Changes to a minibinder for an SR1 endonuclease

A phenylalanine in a loop, one residue short of the C-terminus, marked the site studied on this target, an endonuclease from a candidate division SR1 bacterium. All structures and binding effects were computed, and none was measured.

Target sequence: MKETLPFIEYNTSNKDYARYNRKNPTPAELKLWKEVLNKDQLGYRFLRQKLLSGFIADFYCSKLLLVIEVDGEIHNEQKEYDEERSKVLNDLGIFVMRFSNEQVLNDIDGVREEIKKQIFERSFVLGFR

Starting binder: SEAEERRIESEIDDKMIEAGFILWELYFLRAEEGGDSEEIARLERELDRVMEEIRALRARLAQ

Backbone model:
């Protein structure tokens, strides 16, 4: 019998990790949430720190299959993990937007407009009005 | 109704987690030299089943 325990433990740990991160957002995550995404401000429901497919998404809209990530500086050791994550999410039909902390903190209006544009494109592609 | 849509979305999300679990396992098995082709085929069939269930649920959201 083949053991999948490491993957199962990883998924269980992600559940606890998502709960922790919901209580401890970064300043950029909090700003994006409060100023753009919460309370269906853009007409769609987003959830924070959603466990998806073995990953924790910063923000997720199930109806649009849309993930929004607020990333810090890119580190080389994270590159292979990000590529694998992207493959899994793409196979599930999920589109991912990424913003830097600086974009969110220093250009929230620009971030809002990019998200609105992507929402429109996702709704068109998925057949919503 | 809005409540029904949220219930369907929650069910989709649970199945997306299941599908992702399978995709991760497939990714690792396919990367192994001398990979277990029977287990890969089994997981591919299970993934197909889960993805069909997701498609059916999403079709209900589009109503």
């Amino acid at each position: 019998m083949k053991e999948t325990l490491p993957f199962i433990e990883y998924n269980t740990s992600n559940k606890d990790y998502a709960r922790y991160n919901r209580k401890n957002p970064t300043p950029a995550e909090l700003k994006l949430w409060k100023e753009v995404l919460n309370k269906d401000q853009l007409g769609y429901r987003f959830l924070r720190q959603k466990l998806l497919s073995g990953f924790i998404a910063d923000f997720y809209c199930s109806k649009l299959l849309l993930v929004i990530e607020v990333d810090g500086e890119i580190h080389n050791e994270q590159k292979e993990y990000d590529e694998e994550r992207s493959k899994v999410l793409n196979d599930l039909g999920i589109f991912v937007m990424r913003f830097s902390n600086e974009q969110v903190l220093n250009d929230i209006d620009g971030v809002r407009e990019e998200i609105k544009k992507q929402i429109f494109e996702r709704s068109f592609v998925l057949g919503f009005r | 109704s809005e409540a029904e849509e949220r219930r369907i979305e929650s069910e989709i999300d649970d199945k997306m987690i299941e599908a992702g679990f399978i995709l991760w396992e497939l990714y690792f098995l396919r990367a192994e030299e001398g990979g277990d082709s029977e287990e890969i085929a089994r997981l591919e069939r299970e993934l197909d089943r889960v993805m069909e269930e997701i498609r059916a649920l999403r079709a209900r959201l589009a109503q």

The 63-residue binder had two helices and began with no reliable placement on the target. Each candidate was made from, and compared with, the best design so far, called the parent sequence.

The thing to know about D13Y was that it left the predicted interaction about the same. Neither aspartate nor tyrosine at this first-helix position gave the binder a settled pose, and the parent sequence stayed.

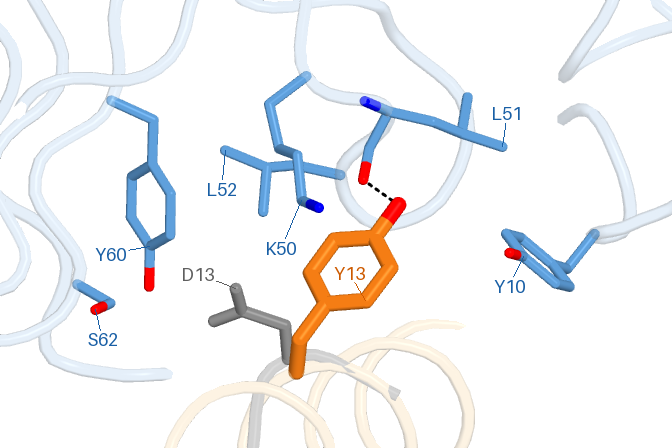
D13Y near target Lys50, Tyr60 and Ser62, with the old side chain gray, the new one orange and target residues blue. In every panel, a dashed line is a polar contact in that particular model; the description keeps to bonds found in a majority of the models.

The E9F/E25L/Y27F/E39D variant was assessed next, and its predicted binding was weaker than that of the parent sequence. It removed two charges and a hydroxyl from the first helix and shortened an acid in the second. The pose remained uncertain, so contacts offered no explanation, and the set was dropped.

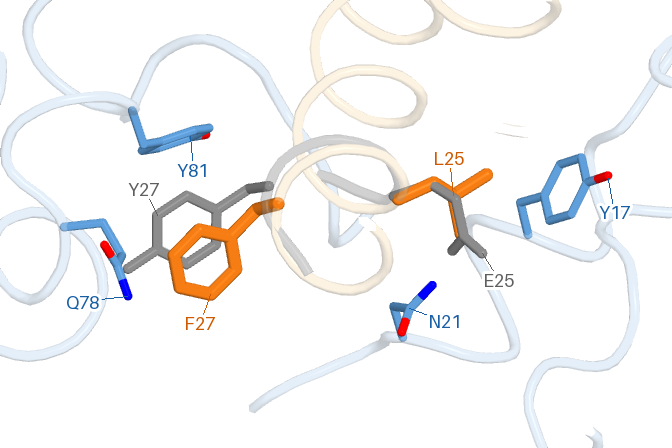
Y27F and E25L near target Tyr17, Asn21, Gln78 and Tyr81, with the old binder laid onto the new pose.

Taken alone, the L29M variant might well bind as tightly as the parent sequence, by prediction. The new methionine in the first helix found no lasting partner on the target and was not kept.

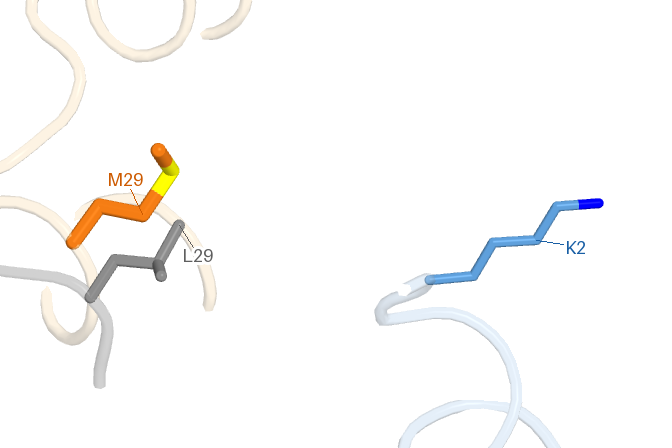
L29M with target Lys2.

Introducing D13N/L23Y/Y27A/R58E lowered the predicted affinity. The changes neutralized an acid, moved an aromatic ring along the first helix and reversed a charge in the second. Without a dependable pose, the loss could not be traced, and all were discarded.

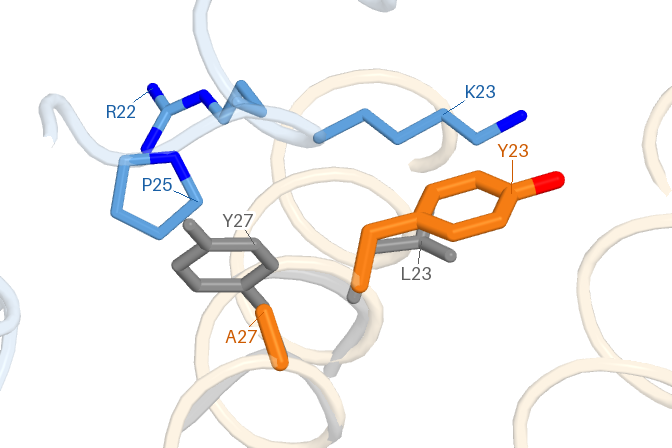
L23Y and Y27A near target Arg22, Lys23 and Pro25, with the old binder laid onto the new pose.

Note on I17Q: it weakened the predicted affinity. A polar amide replaced a hydrophobic side chain in the first helix, but neither version docked convincingly, so the cause was unclear. Ile17 stayed.

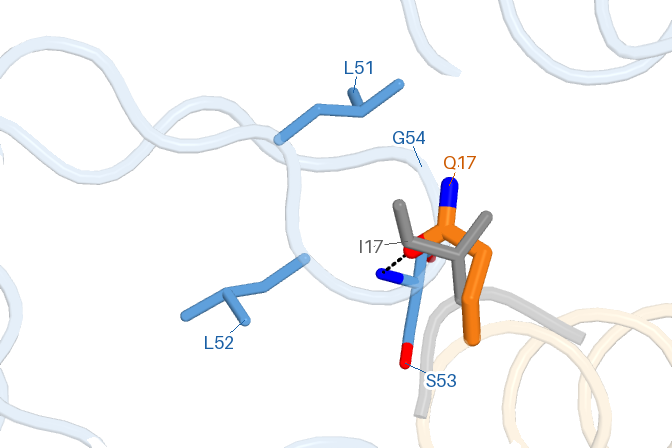
I17Q beside target Leu51, Leu52, Ser53 and Gly54.

What F21W/L23Q did was weaken the modelled interaction. It enlarged one first-helix ring and made a nearby leucine polar. The binder's position was still unresolved, and the pair was set aside unexplained.

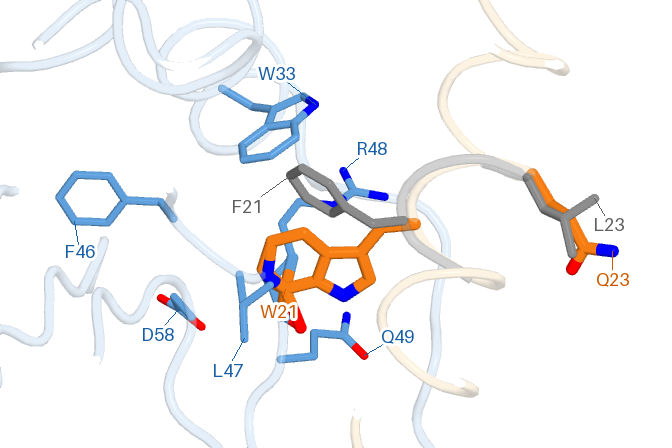
F21W and L23Q near target Trp33, Phe46 and Arg48, with the old binder laid onto the new pose.

For the R6H variant, computed binding was on par with that of the parent sequence. The histidine, early in the first helix, lay against target Arg45, where the arginine had had no reliable placement. That contact brought no clear gain, and the change was not kept.

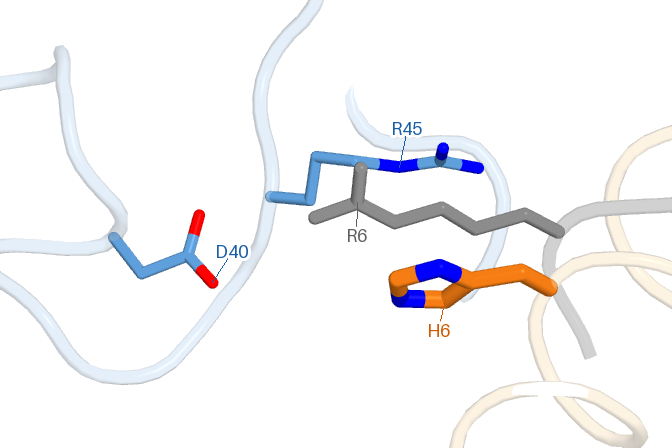
R6H with target Asp40 and Arg45.

The I8L/W24L variant might well bind more tightly than the parent sequence, according to the prediction. The binder now took up a defined position, with Leu24 resting on Val88 in a target helix and Leu8 making no persistent contact. The smaller side chain at 24 may have let the helices approach, though neither change was tested alone. This became the parent sequence.

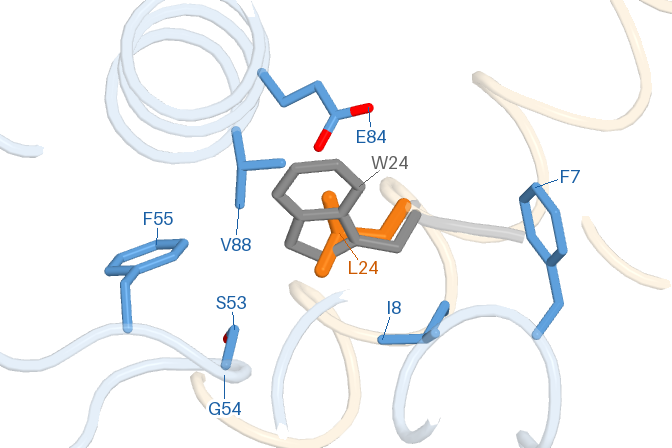
W24L among target Phe55, Glu84 and Val88.

Introducing L23K sharply lowered the predicted affinity. Binder Leu23 had nestled against target Asp91 and Leu92, and with lysine the pose was lost. Although an acid lay nearby, the spot seemed to need nonpolar packing more than an opposite charge. Leu23 was retained.

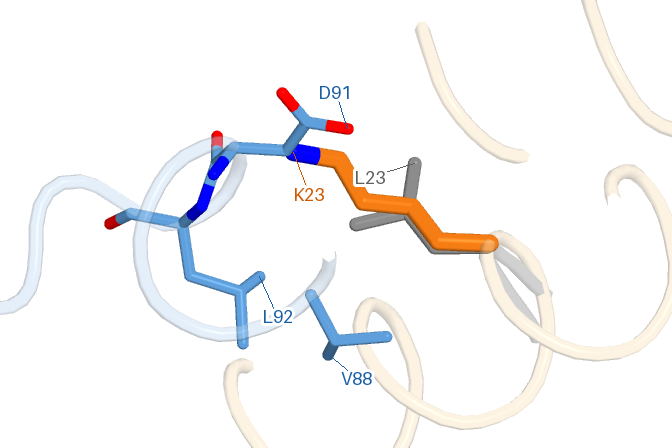
L23K near target Val88, Asp91 and Leu92, with the variant laid onto the earlier design's pose.

Note on D13W/I22V: the pair weakened the expected affinity. Binder Asp13 had formed a salt bridge with target Lys50 and a hydrogen bond to Ser62, while Ile22 had no regular partner. The variant no longer docked reliably and was dropped. Losing the carboxylate was a plausible cause here, though the same loss had mattered little before a pose existed.

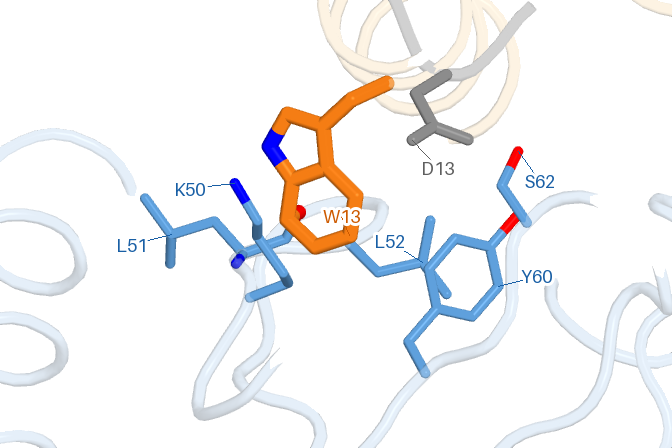
D13W near target Lys50, Tyr60 and Ser62.

The thing to know about E39R was that it strengthened the predicted interaction. Neither side chain at this second-helix position held on to the target, but binder Ile17 gained contact with target Ser53, and binder Phe21 with target Phe7. The effect appeared indirect, perhaps through overall charge or a shift of the helices. Arg39 was carried forward.

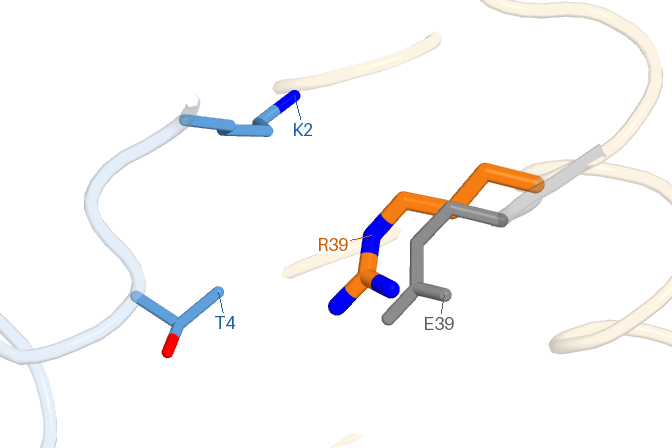
E39R with target Lys2 and Thr4.

With R6H/E9Q/F21Y/E32P, predicted binding was far weaker than that of the parent sequence. Binder Arg6 had sat close to the like charge of target Arg45, Glu9 against Ser62, and Phe21 against Phe7, Asn11, Ser53 and Gly54. Binder Glu32, in a loop, had no stable contact. The pose dissolved, possibly because of the added hydroxyl at 21 or the stiff proline, and the set was rejected.

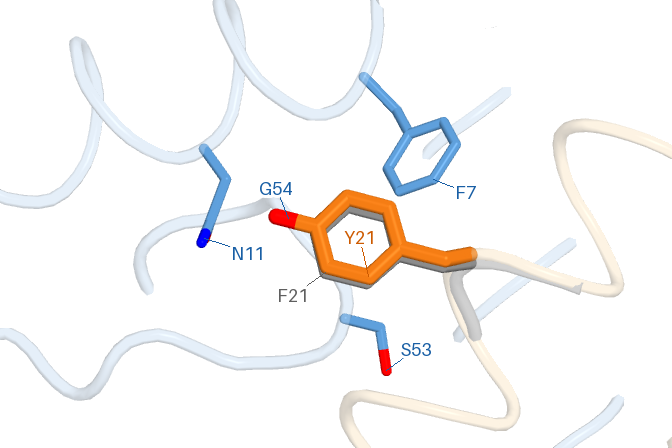
F21Y near target Phe7, Asn11, Ser53 and Gly54, with the variant laid onto the earlier design's pose.

The M16K/F28N/L29Y/M51Q variant might well bind far less tightly than the parent sequence, as modelled. Binder Met16 had leaned on target Leu92 and Ile94 and made a backbone hydrogen bond to Ser53. Binder Phe28 had grazed Glu84, Met51 had brushed Asp91 and Leu92, and Leu29 had been free of the target. No dependable pose survived, and the changes were dropped. A charge against the hydrophobic Leu92 and Ile94 was a likely, though unisolated, cause.

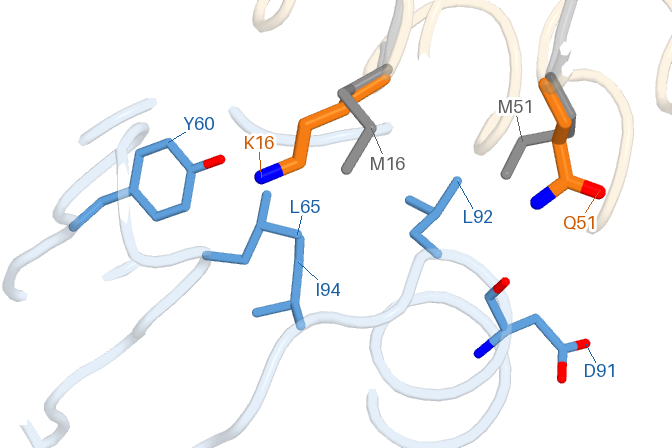
M16K and M51Q near target Asp91, Leu92 and Ile94, with the variant laid onto the earlier design's pose.

Introducing F28R raised the predicted affinity. The phenylalanine had only skimmed target Glu84, and the arginine made no consistent contact in this model. Binder Leu24 now reached Glu84, while Leu23 slipped off Val88. A positive charge may have suited this acidic neighborhood better than an exposed ring. Arg28 joined the parent sequence.

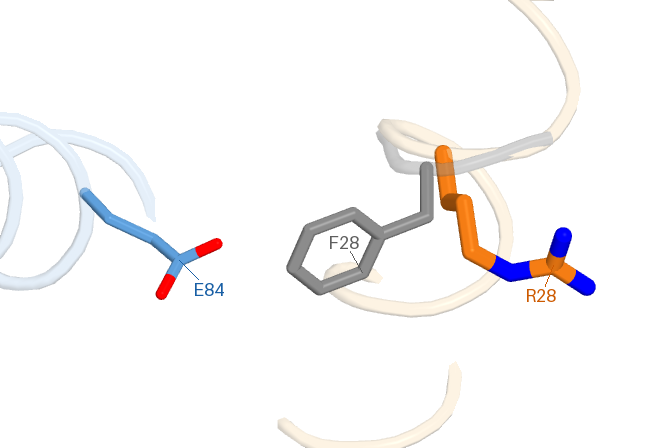
F28R with target Glu84.

Note on R6Y/L23I: it greatly weakened the computed affinity. Tyr6 removed the like-charge pairing with target Arg45 but hardly met that residue. Ile23 kept the leucine's contacts with target Asp91 and Leu92 and added Val88, so the contacts did not explain the loss. A beta-branched side chain may have fitted the helix or interface poorly. The pair was not adopted.

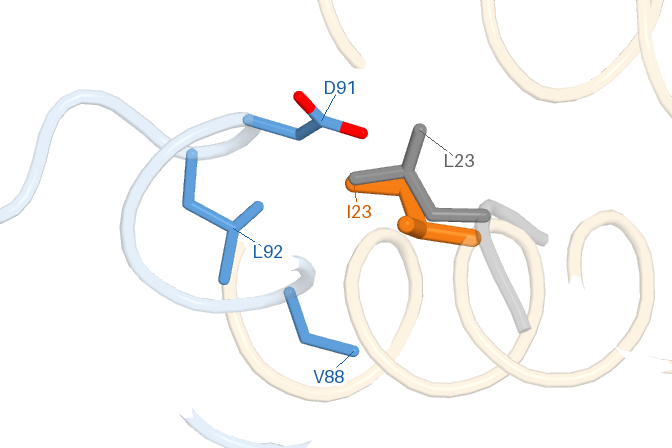
L23I against target Val88, Asp91 and Leu92.

What E5D/A62P did was weaken the predicted interaction. Binder Glu5 had formed a salt bridge with target Lys63, which the shorter aspartate did not maintain. At the end of the second helix, Ala62 had touched target Phe128, whereas proline just grazed Lys63. Binder Gln63 took over at Phe128, and Leu61 lost Lys63. Shorter reach or a disturbed helix end could each have contributed, and both changes were dropped.

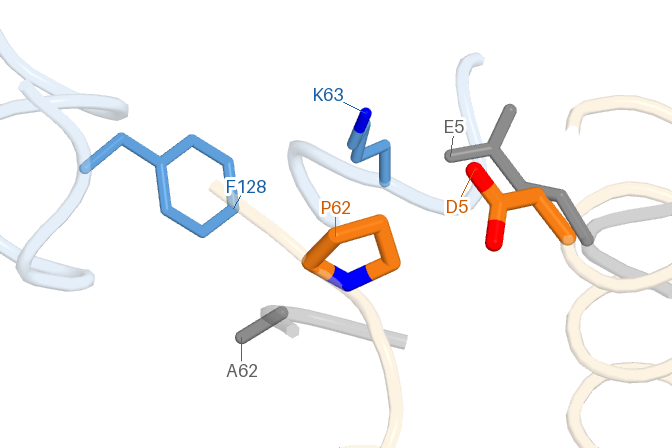
A62P and E5D with target Lys63 and Phe128.

For the R6Y/E9L/S10D/L47K variant, predicted binding was stronger than that of the parent sequence. Tyr6 lay against target Arg45, replacing a repulsive pairing with a ring suited to a guanidinium neighbor. Leu9 gave up the glutamate's salt bridge to Arg45 but covered both Ser62 and Lys63. Asp10 and Lys47, like their predecessors, had no firm target contacts. Binder Leu23 regained Val88, and Met16 lost its backbone bond to Ser53.

The set was carried forward, with no single change credited. Because Tyr6 appeared here too, suspicion for the earlier R6Y/L23I loss shifted toward Ile23.

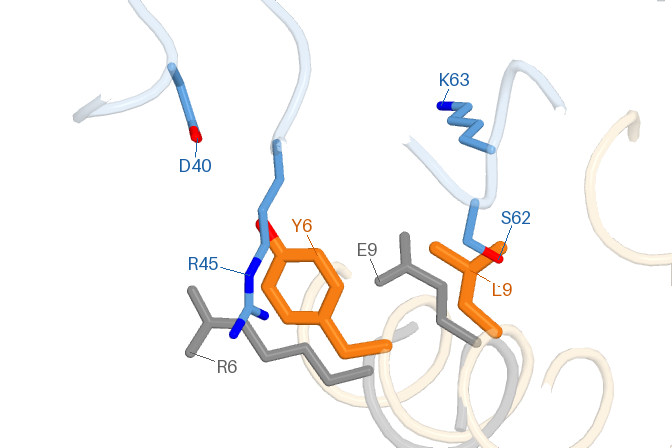
E9L and R6Y with target Asp40, Arg45, Ser62 and Lys63.

Taken alone on this background, I17Q might well bind as tightly as the parent sequence, by prediction. Glutamine kept the isoleucine's backbone bond to target Ser53, added hydrogen bonds to the backbone of Leu51 and Ser53, and touched Leu52, while binder Leu23 lost Val88. The new bonds may only have repaid the cost of taking an amide out of water. The same change had hurt the starting design, and Ile17 again stayed.

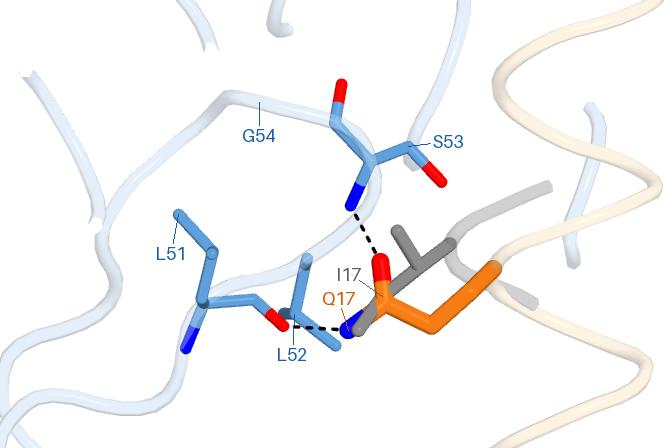
I17Q beside target Leu51, Leu52, Ser53 and Gly54.

Introducing L9Q/L24F lowered the predicted affinity. Gln9 hydrogen-bonded to target Arg45 and kept Ser62 but lost Lys63. Leu24 had fitted against target Phe55, Glu84 and Val88; phenylalanine left Phe55, kept the others and spread to Phe7, Ser53 and Arg85. Binder Tyr6 gained a hydrogen bond to Asp40, and Asp10 a salt bridge to Arg45. These additions may not have offset the lost leucine packing, and the pair was rejected.

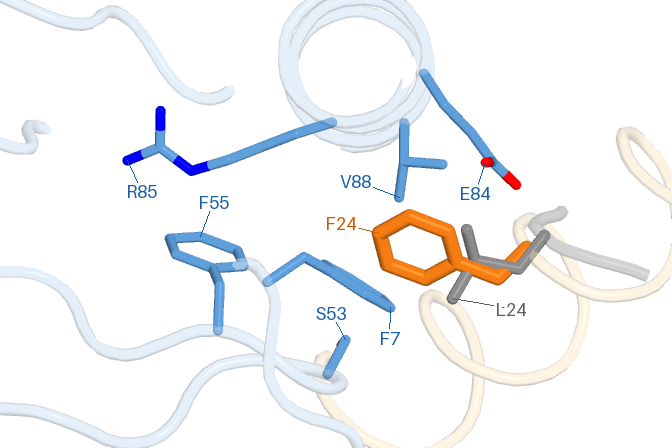
L24F among target Phe7, Phe55, Glu84, Arg85 and Val88.

The best design overall carried R6Y/I8L/E9L/S10D/W24L/F28R/E39R/L47K. It had a confidently modelled interface and was predicted to bind far better than the start.

Its sequence: SEAEEYRLLDEIDDKMIEAGFILLELYRLRAEEGGDSERIARLEREKDRVMEEIRALRARLAQ

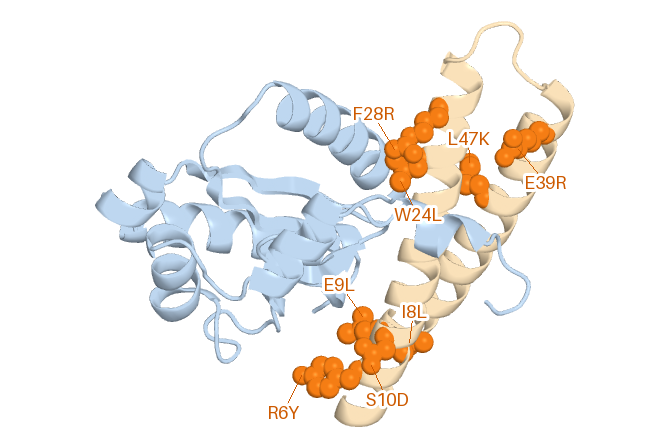
The whole final complex, with the target pale blue, the binder pale orange and side chains that differ from the start as orange spheres.

For this target, the predictions favored a first helix with an aliphatic center: binder Met16 against target Leu92 and Ile94, Leu23 against Val88, Asp91 and Leu92, and Leu24 against Phe55, Glu84 and Val88. Beside these, binder Phe21 covered Ser53 and Gly54, Ile17 bonded to Ser53 through backbone, and Tyr27 lay along Lys87 and Val88 while hydrogen-bonding to Asp91.

Around that center, they favored complementary charges: binder Glu5 with target Lys63, Asp13 with Lys50, and Arg28, which in the best design formed a salt bridge with Glu84. The best design also placed a ring at binder position 6 against Arg45 and a leucine at 9 against Ser62 and Lys63. From the second helix, Arg58 bonded to the backbone of target Ser62 and Lys63 and touched Leu65, and Leu61 met Phe128. Arginine was preferred to glutamate at 39 despite having no direct partner.

The clearest thing to avoid was lysine at binder position 23, and every candidate that replaced Leu23 was predicted to bind less well. Evidence from combined changes also argued against a charge at 16, aromatic bulk at 24, a shorter acid at 5 and tryptophan at 13. Extra contacts alone did not reliably improve predicted binding.